The target is a DUF2188 domain-containing protein from an unclassified Methylobacterium, possibly a single domain of the full protein.

Target sequence: MARERFTVNPNGDKGWTVKKGGAVIANTATQEDGIDRAVTAAKKVENGGGKAQVLIKNREGKVRDERTYGDDPNPPKG

Starting antibody Fv, with heavy and light chains each numbered sequentially: VH: EVQLQQSGPELVKPGASVKVSCKASGYTLTHSDIYWVKQSHGKSLEWIGYIYFYLADTSYNQKFKGKATLTVDKSSSTAFMHLNSLTSEDSAVYYCARRRLSDDEDYFYWGQGTSVTVSS VL: DIVLTQSPASLAVSLGQRATISCKASQSVGDYFSYLLNWYQQKPGQPPKLLIYAASKLASAIPARFSGSGSGTDFTLNIHPVQEEDAATYYCQQLGSNPKTFGGGTKLEIK

Backbone model:
């Protein structure tokens, strides 16, 4: 089962875009709201038995935080 | 001005439980992660986990799963860590730390610490 | 688990000189050109205080004499010029993967 990747990206000067595997799933006014949306979506994948990752980017498009879902007990024990 | 106030020192017997609180003053903890960290005497810091205050979403260090339970009470702007089945190895100072990501800033503020001493 | 090895374990530096503290990770602590590594200062009887985040970004209200650098597995905290209030223990922490591990600490003394 492939890991679903969610990203919280800058969008213009002040806005933010949440993507699932490259597809836009939300636009938000603040990074905090974008994070909320991405985490909610990732938790939904985990609750359905899948794996997910959330990458939170700064205004330069660089990752500043990462969250992993559906993988906590497995590596390296898998 | 951010202040995290943790509950006071705990002296407890082996097998008991404690609940450490971490309360924000001056504003709410919405959109914050509350990290919990253990520091045994004379040793380095260990990450226990965090709770994303807005959604009560948790992430744990596998070492502390079953030992620690993280919760929040939104109405009081308070995060809690419950430690169960205490042994002498659980004696440490426990910190909460608020992390807030805001655009290009990473805010990371620590509570004063809560000393937990487990003695027979 | 990513192991963070700090060196030296302790050092003594004269006022006004440079202190250099190393943090070496057992594997890369970041992807996508962001290195998720924080530096903290802890004085006796006090909680840690964030100095540097994302390997090189200065935290709010931290003096510019603190700086961080590094990439991949090798990271450095520099303090220049060292002042008397900088006597403390310094910790690195990686946030690139769970568990979010800390280094063993480096104690800085002022001679």
């Amino acid at each position: 089962m492939a890991r679903e990747r969610f990203t919280v990206n800058p969008n213009g000067d002040k806005g933010w875009t949440v993507k699932k595997g490259g597809a836009v799933i939300a636009n938000t006014a603040t990074q905090e709201d974008g994070i909320d949306r991405a985490v909610t979506a990732a938790k939904k994948v985990e609750n359905g038995g899948g794996k997910a990752q959330v990458l939170i980017k700064n205004r330069e498009g660089k990752v500043r935080d990462e969250r992993t879902y559906g993988d906590d007990p497995n590596p390296p024990k898998g | 001005e951010v202040q995290l106030q943790q509950s006071g020192p705990e002296l407890v017997k082996p097998g008991a439980s404690v609940k450490v609180s971490c309360k924000a003053s001056g504003y709410t903890l919405t959109h914050s992660d509350i990290y919990w960290v253990k520091q045994s005497h004379g040793k380095s810091l260990e990450w226990i986990g965090y709770i994303y205050f807005y959604l009560a979403d948790t992430s744990y260090n596998q070492k502390f799963k079953g030992k620690a339970t993280l919760t929040v009470d939104k109405s009081s702007s308070t995060a809690f860590m419950h430690l169960n089945s205490l042994t002498s190895e659980d004696s440490a100072v426990y910190y909460c730390a608020r992390r807030r990501l805001s655009d290009d800033e990473d805010y990371f503020y620590w509570g004063q610490g809560t000393s937990v001493t487990v003695s027979s | 688990d990513i192991v963070l090895t700090q060196s030296p374990a302790s050092l003594a530096v004269s006022l006004g000189q440079r202190a250099t503290i190393s943090c070496k990770a057992s594997q890369s602590v970041g992807d996508y050109f962001s290195y998720l590594l924080n530096w903290y200062q802890q004085k006796p009887g006090q909680p840690p205080k964030l100095l540097i985040y994302a390997a090189s970004k200065l935290a709010s209200a931290i003096p510019a004499r603190f700086s961080g650098s590094g990439s991949g597995t090798d990271f450095t905290l520099n303090i220049h010029p060292v002042q008397e209030e900088d006597a403390a223990t310094y910790y690195c922490q990686q946030l690139g993967s769970n568990p979010k591990t800390f280094g063993g600490g480096t104690k800085l003394e002022i001679k």

All structures and effects on binding described here are a prediction model's presumably sensible estimates, and none has been measured.

## Step 1: heavy Y52N + S102R

The paired substitution Y52N + S102R in the heavy chain is predicted to be damaging relative to the starting design, which is the first baseline. Heavy Tyr52, in CDR-H2, lies against a target helix, hydrogen-bonding to Asp36 and packing against Val39. Heavy Ser102, in CDR-H3, only grazes target Gln31, Glu32 and Arg64.

The variant cannot be placed reliably on the target, so its new contacts are unknown. Asparagine may be too short to replace the tyrosine, or arginine too bulky for the serine's place, and this step cannot separate the two. Neither is kept.

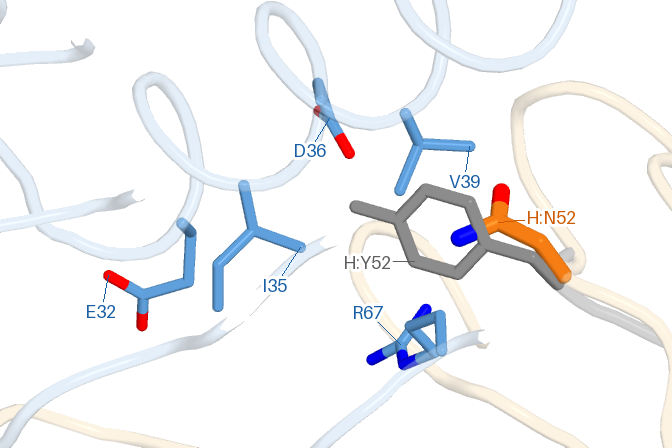
Heavy Y52N, with the old side chain in gray, the new one in orange, and target Glu32, Ile35, Asp36, Val39 and Arg67 in blue. Dashes in these pictures mark polar contacts in a single prediction; a bond that most other predictions lack is treated as absent in the text.

## Step 2: heavy L101R

With heavy L101R, the modelled interface deteriorates sharply. Leu101 of CDR-H3 fits between the target's helix and its strand at Arg64 and Asp65, packing against both of those residues and against Ile35 and Ile56.

No dependable pose emerges with arginine. A plausible reading is that, in this baseline, a long charged side chain fails to make up for the leucine's nonpolar packing. The baseline keeps Leu101.

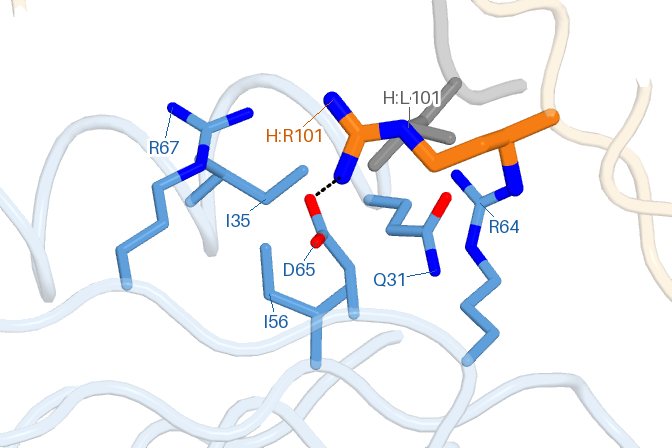
Heavy L101R with target Gln31, Ile35, Ile56, Arg64, Asp65 and Arg67.

## Step 3: heavy Y50N + L55K

Heavy Y50N + L55K, both in CDR-H2, is predicted to be severely damaging. In the baseline, heavy Tyr50 just brushes target Arg67, while heavy Leu55 rests on Val39 of the target helix.

The model finds no convincing arrangement for this complex. The pair removes an aromatic ring and puts a charge where a leucine met a valine, and either change could be responsible. Both are discarded.

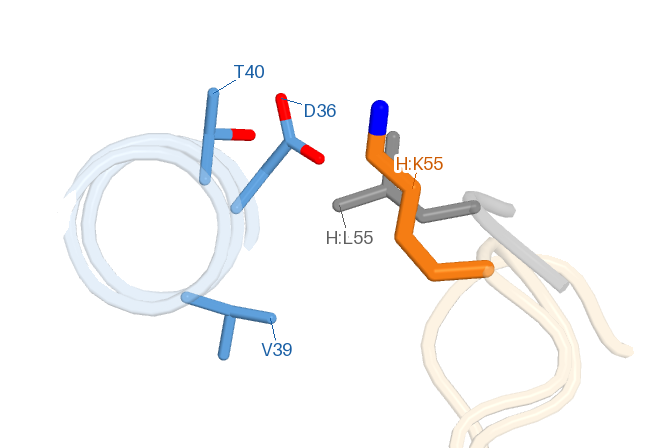
Heavy L55K with target Asp36, Val39 and Thr40.

## Step 4: heavy D103E + light N98D

The modelled interface deteriorates greatly under heavy D103E + light N98D. Heavy Asp103, in CDR-H3, lies against target Trp16 and forms backbone hydrogen bonds with Gln31 and Arg64. Light Asn98, in CDR-L3, has no persistent contact with the target.

The variant's pose is too uncertain to interpret. Glutamate keeps the charge of aspartate but lengthens the side chain, which might disturb a closely fitted loop, while the light-chain substitution adds a negative charge. The loss cannot be assigned to either alone, and the baseline stands.

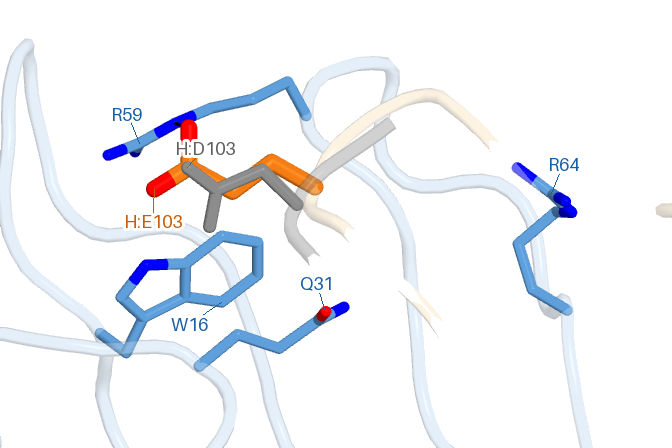
Heavy D103E with target Trp16, Gln31, Arg59 and Arg64.

## Step 5: light S34N

Light S34N is predicted to be tolerated, performing about as well as the baseline. Ser34 of CDR-L1 hydrogen-bonds to the backbone of target Val63, whereas asparagine makes no lasting contact.

That bond therefore seems dispensable here, at least when the replacement is fairly small and uncharged. With nothing gained, the serine stays.

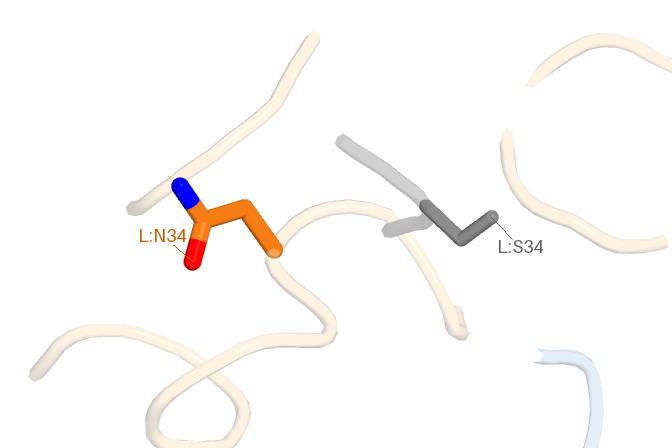
Light S34N, with the old binder laid onto the new pose and no target residue near enough to draw.

## Step 6: heavy D103W

Heavy D103W is predicted to be damaging. Tryptophan still meets target Trp16 and also packs against Arg59, but the backbone hydrogen bonds to Gln31 and Arg64 disappear. Nearby, heavy Leu101 loses target Ile35, and heavy Asp104 loses both its packing and its hydrogen bond with target Arg59.

There are gains too: heavy Arg99 bonds to the backbone of target Arg64, light Asp31 pairs with target Arg5, and light Tyr32 reaches target Glu66. The large ring appears to unsettle CDR-H3 by more than these contacts repay. Asp103 is retained.

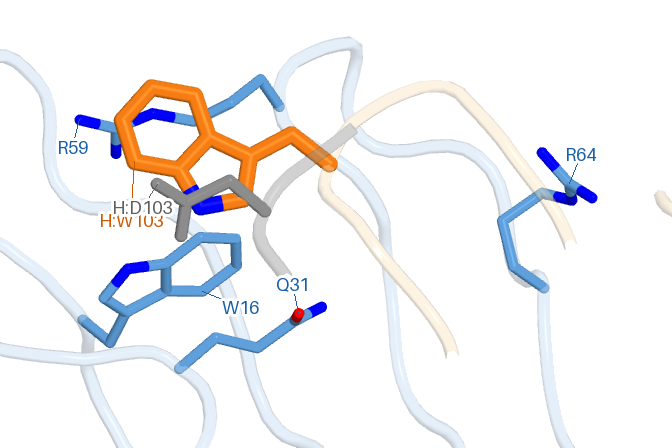
Heavy D103W with target Trp16, Gln31, Arg59 and Arg64.

## Step 7: heavy Y54R

With heavy Y54R, the modelled interface improves. Tyr54 of CDR-H2 packs against Asp36 on the target helix, and arginine preserves that packing while adding a salt bridge to the same residue. Heavy His31 gives up its hydrogen bond to Asp36.

The exchange probably pays because a positively charged guanidinium group complements the carboxylate better than a neutral ring does. Y54R enters the baseline.

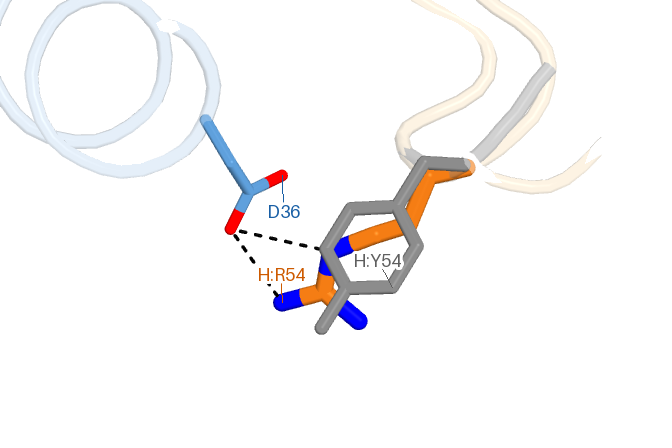
Heavy Y54R with target Asp36.

## Step 8: light F33M

The modelled interface is essentially unchanged by light F33M. Phe33 of CDR-L1 lies against target Val63 and Glu66, while methionine only skims Lys62. Light Tyr35 also loses a hydrogen bond to the backbone of target Val63.

Since these losses cost so little, this part of the loop seems to contribute modestly. The substitution is not adopted at this step.

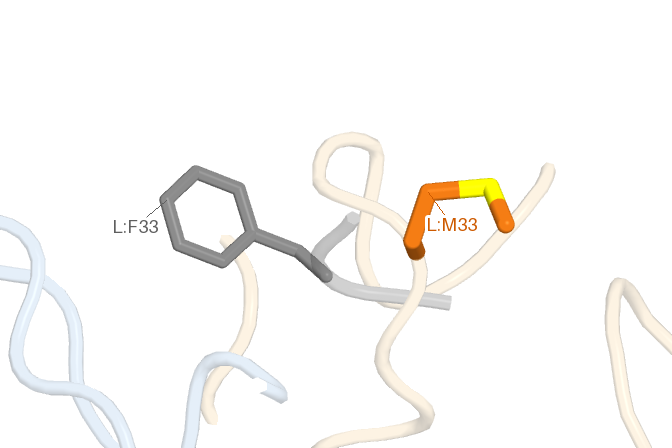
Light F33M, with the old binder laid onto the new pose and no target residue within drawing range.

## Step 9: heavy T58N

Heavy T58N is predicted to be damaging. Thr58 of CDR-H2 has only a glancing contact with target Pro76, and asparagine has no consistent partner. Light Phe33 gains packing against target Leu55, while heavy Leu55 loses target Thr40.

These small changes do not clearly explain the result, although the branched threonine may help to shape CDR-H2. It stays in the baseline.

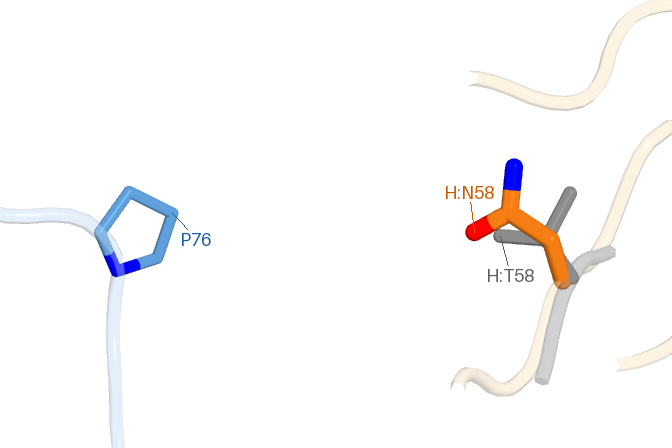
Heavy T58N with target Pro76.

## Step 10: heavy L101R + light F33M

The combination heavy L101R + light F33M is predicted to be advantageous, and the binder shifts on the target. Where heavy Leu101 packed against target Ile35, Arg64 and Asp65, arginine lies along Asp65 and forms a salt bridge with it, despite the like charge of target Arg67 nearby. Light Met33 makes no stable contact, giving up the phenylalanine's packing against Val63 and Glu66.

Heavy Tyr52 moves from target Val39 to Ile35, and heavy Leu55 trades Thr40 for Asp36. Heavy Arg99 gains a hydrogen bond to the backbone of target Arg64, while heavy Asp57 stops packing against Lys43.

L101R alone was severely damaging in step 2, and F33M alone was neutral in step 8. Arg101 now has both heavy Arg54 and light Met33 alongside it, and either might permit a pose that suits it. The gain belongs to the pair in this setting, and both join the baseline.

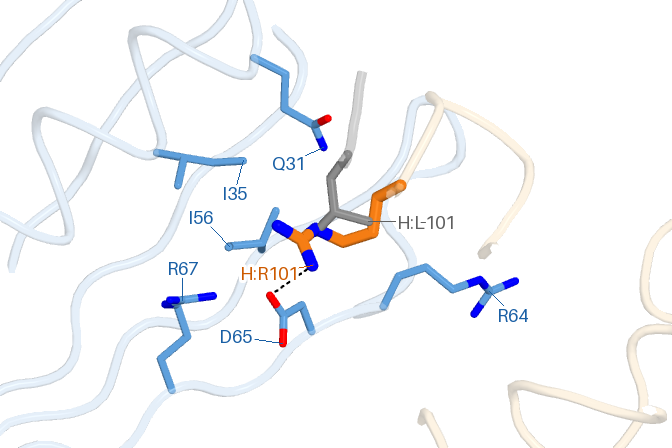
Heavy L101R with target Gln31, Ile35, Ile56, Arg64, Asp65 and Arg67.

## Step 11: heavy Y50F + R101S

Under heavy Y50F + R101S, the modelled interface deteriorates. Heavy Tyr50 lightly touches target Glu66, Arg67 and Thr68, and phenylalanine settles more firmly against Arg67. Serine at heavy position 101 loses the packing and salt bridge with target Asp65 and merely brushes Arg64.

Heavy Tyr52 regains target Val39, but heavy Asp57 loses its salt bridge to Lys43. The lost charge pairs are a plausible cause, though a cost from removing the tyrosine hydroxyl cannot be excluded. Neither substitution is carried forward.

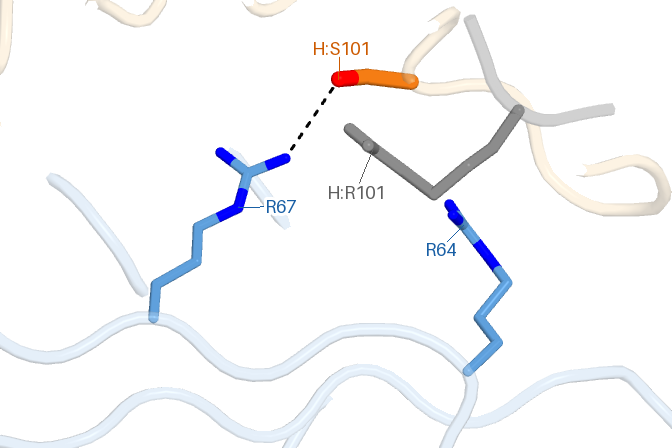
Heavy R101S, with the old binder laid onto the new pose, beside target Arg64 and Arg67.

## Step 12: heavy R101F

Heavy R101F is predicted to be highly damaging. Phenylalanine packs against target Arg64 and Asp65 but cannot form the salt bridge. Heavy Asp103 and Glu105 gain backbone hydrogen bonds with target Arg64, and light Asn98 loses its contact with Thr68.

A rigid nonpolar ring beside the carboxylate seems a poor replacement for a charged partner in this baseline. Arg101 remains.

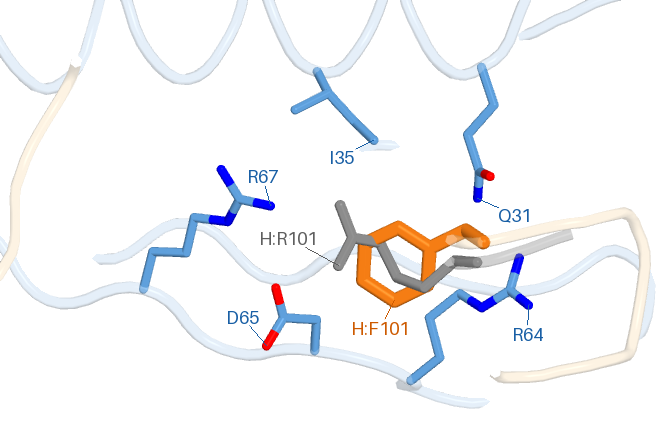
Heavy R101F with target Gln31, Ile35, Arg64, Asp65 and Arg67.

## Step 13: heavy R101K

With heavy R101K, the modelled interface deteriorates, though less than with phenylalanine. Lysine keeps the packing and salt bridge with target Asp65, stays close to Arg67 and adds packing against Arg64. Heavy Asp103 and Glu105 again make backbone hydrogen bonds with target Arg64, and Asp103 loses its packing against Arg59.

Positive charge alone thus appears insufficient. The broad, flat guanidinium group may engage Asp65 with better geometry, or hold the loop in a more favorable position. The baseline keeps arginine.

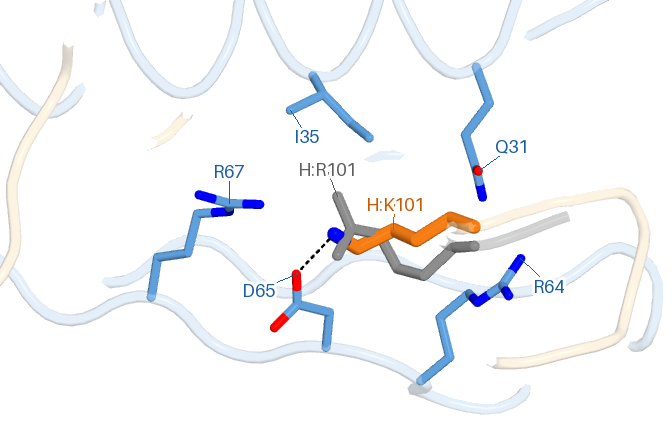
Heavy R101K with target Gln31, Ile35, Arg64, Asp65 and Arg67.

## Step 14: heavy Y50Q

Heavy Y50Q is predicted to be severely damaging. Of the tyrosine's faint contacts with target Glu66, Arg67 and Thr68, glutamine keeps only that with Arg67. Heavy Asp57 gains a salt bridge to target Arg67.

The contacts do not account for so large a loss. The ring may support the surrounding loops, which would fit the heavy loss with asparagine in step 3 and the milder one with phenylalanine in step 11, although both came with another substitution. Tyr50 is retained.

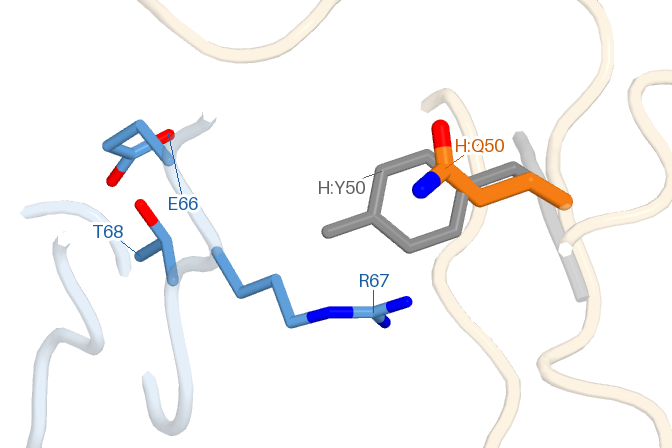
Heavy Y50Q with target Glu66, Arg67 and Thr68.

## Step 15: light S34K

The modelled interface deteriorates markedly with light S34K. Light Ser34 packs against target Val63 and hydrogen-bonds to its backbone, and lysine keeps neither contact. Elsewhere, heavy Arg101 gains packing against target Arg64, heavy Asp103 meets Trp16, and light Tyr32 bonds to Gln53.

Asparagine lost the same backbone bond harmlessly in an earlier baseline, so that loss may not be the whole cause. Lysine's length, or its charge near target Lys62 and Arg64, could be the greater problem. The serine stays.

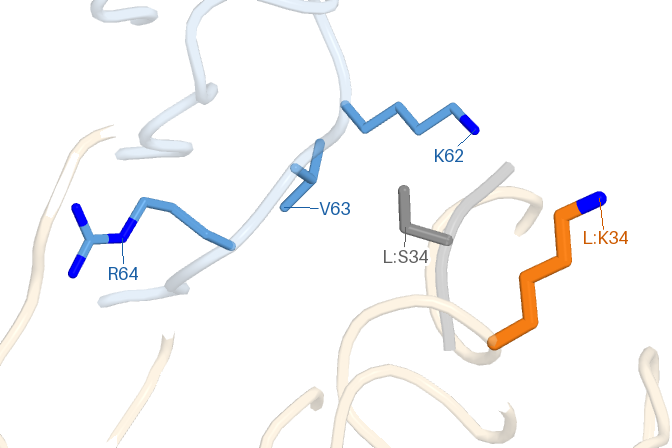
Light S34K with target Lys62, Val63 and Arg64.

## The resulting design

The best design is the baseline from step 10, carrying heavy Y54R + L101R and light F33M. Its modelled interface is far better than that of the starting design, though it is predicted with only moderate confidence.

Final sequence: VH: EVQLQQSGPELVKPGASVKVSCKASGYTLTHSDIYWVKQSHGKSLEWIGYIYFRLADTSYNQKFKGKATLTVDKSSSTAFMHLNSLTSEDSAVYYCARRRRSDDEDYFYWGQGTSVTVSS VL: DIVLTQSPASLAVSLGQRATISCKASQSVGDYMSYLLNWYQQKPGQPPKLLIYAASKLASAIPARFSGSGSGTDFTLNIHPVQEEDAATYYCQQLGSNPKTFGGGTKLEIK

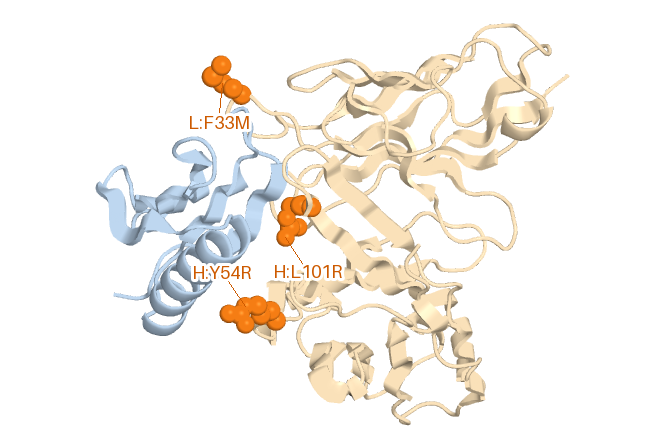
The whole final complex, with the target in pale blue, the binder in pale orange and side chains that differ from the start as orange spheres.

## What the target wants

The predictions favor a binder that spans the target's helix and the strand from Arg64 to Tyr69, pairing an arginine with an aspartate on each. Heavy Arg54 with target Asp36 is the clearest single gain. Heavy Arg101 joins heavy Arg99 at target Asp65 and does better than lysine or phenylalanine, but it is favored only in the design that also carries heavy Arg54 and light Met33.

Around these pairs, heavy Tyr52 and Leu55 supply aromatic and aliphatic cover for target Ile35, Asp36 and Val39. Heavy Asp33, Asp57 and Asp103 answer target Arg67, Lys43 and Arg59 respectively, while light Asp31 and Lys100 pair with target Arg5 and Glu66. Light Tyr32, Ser34 and Leu36 gather around target Val63. Most of these roles are read from the modelled structure and were not tested individually.

The predictions also favor keeping tyrosine at heavy position 50 and threonine at heavy position 58, despite their slight contact with the target, and a compact, uncharged residue at light position 34. They argue against glutamine at heavy 50, tryptophan at heavy 103 and lysine at light 34, and against assuming that a substitution will behave the same way once the rest of the binder has changed.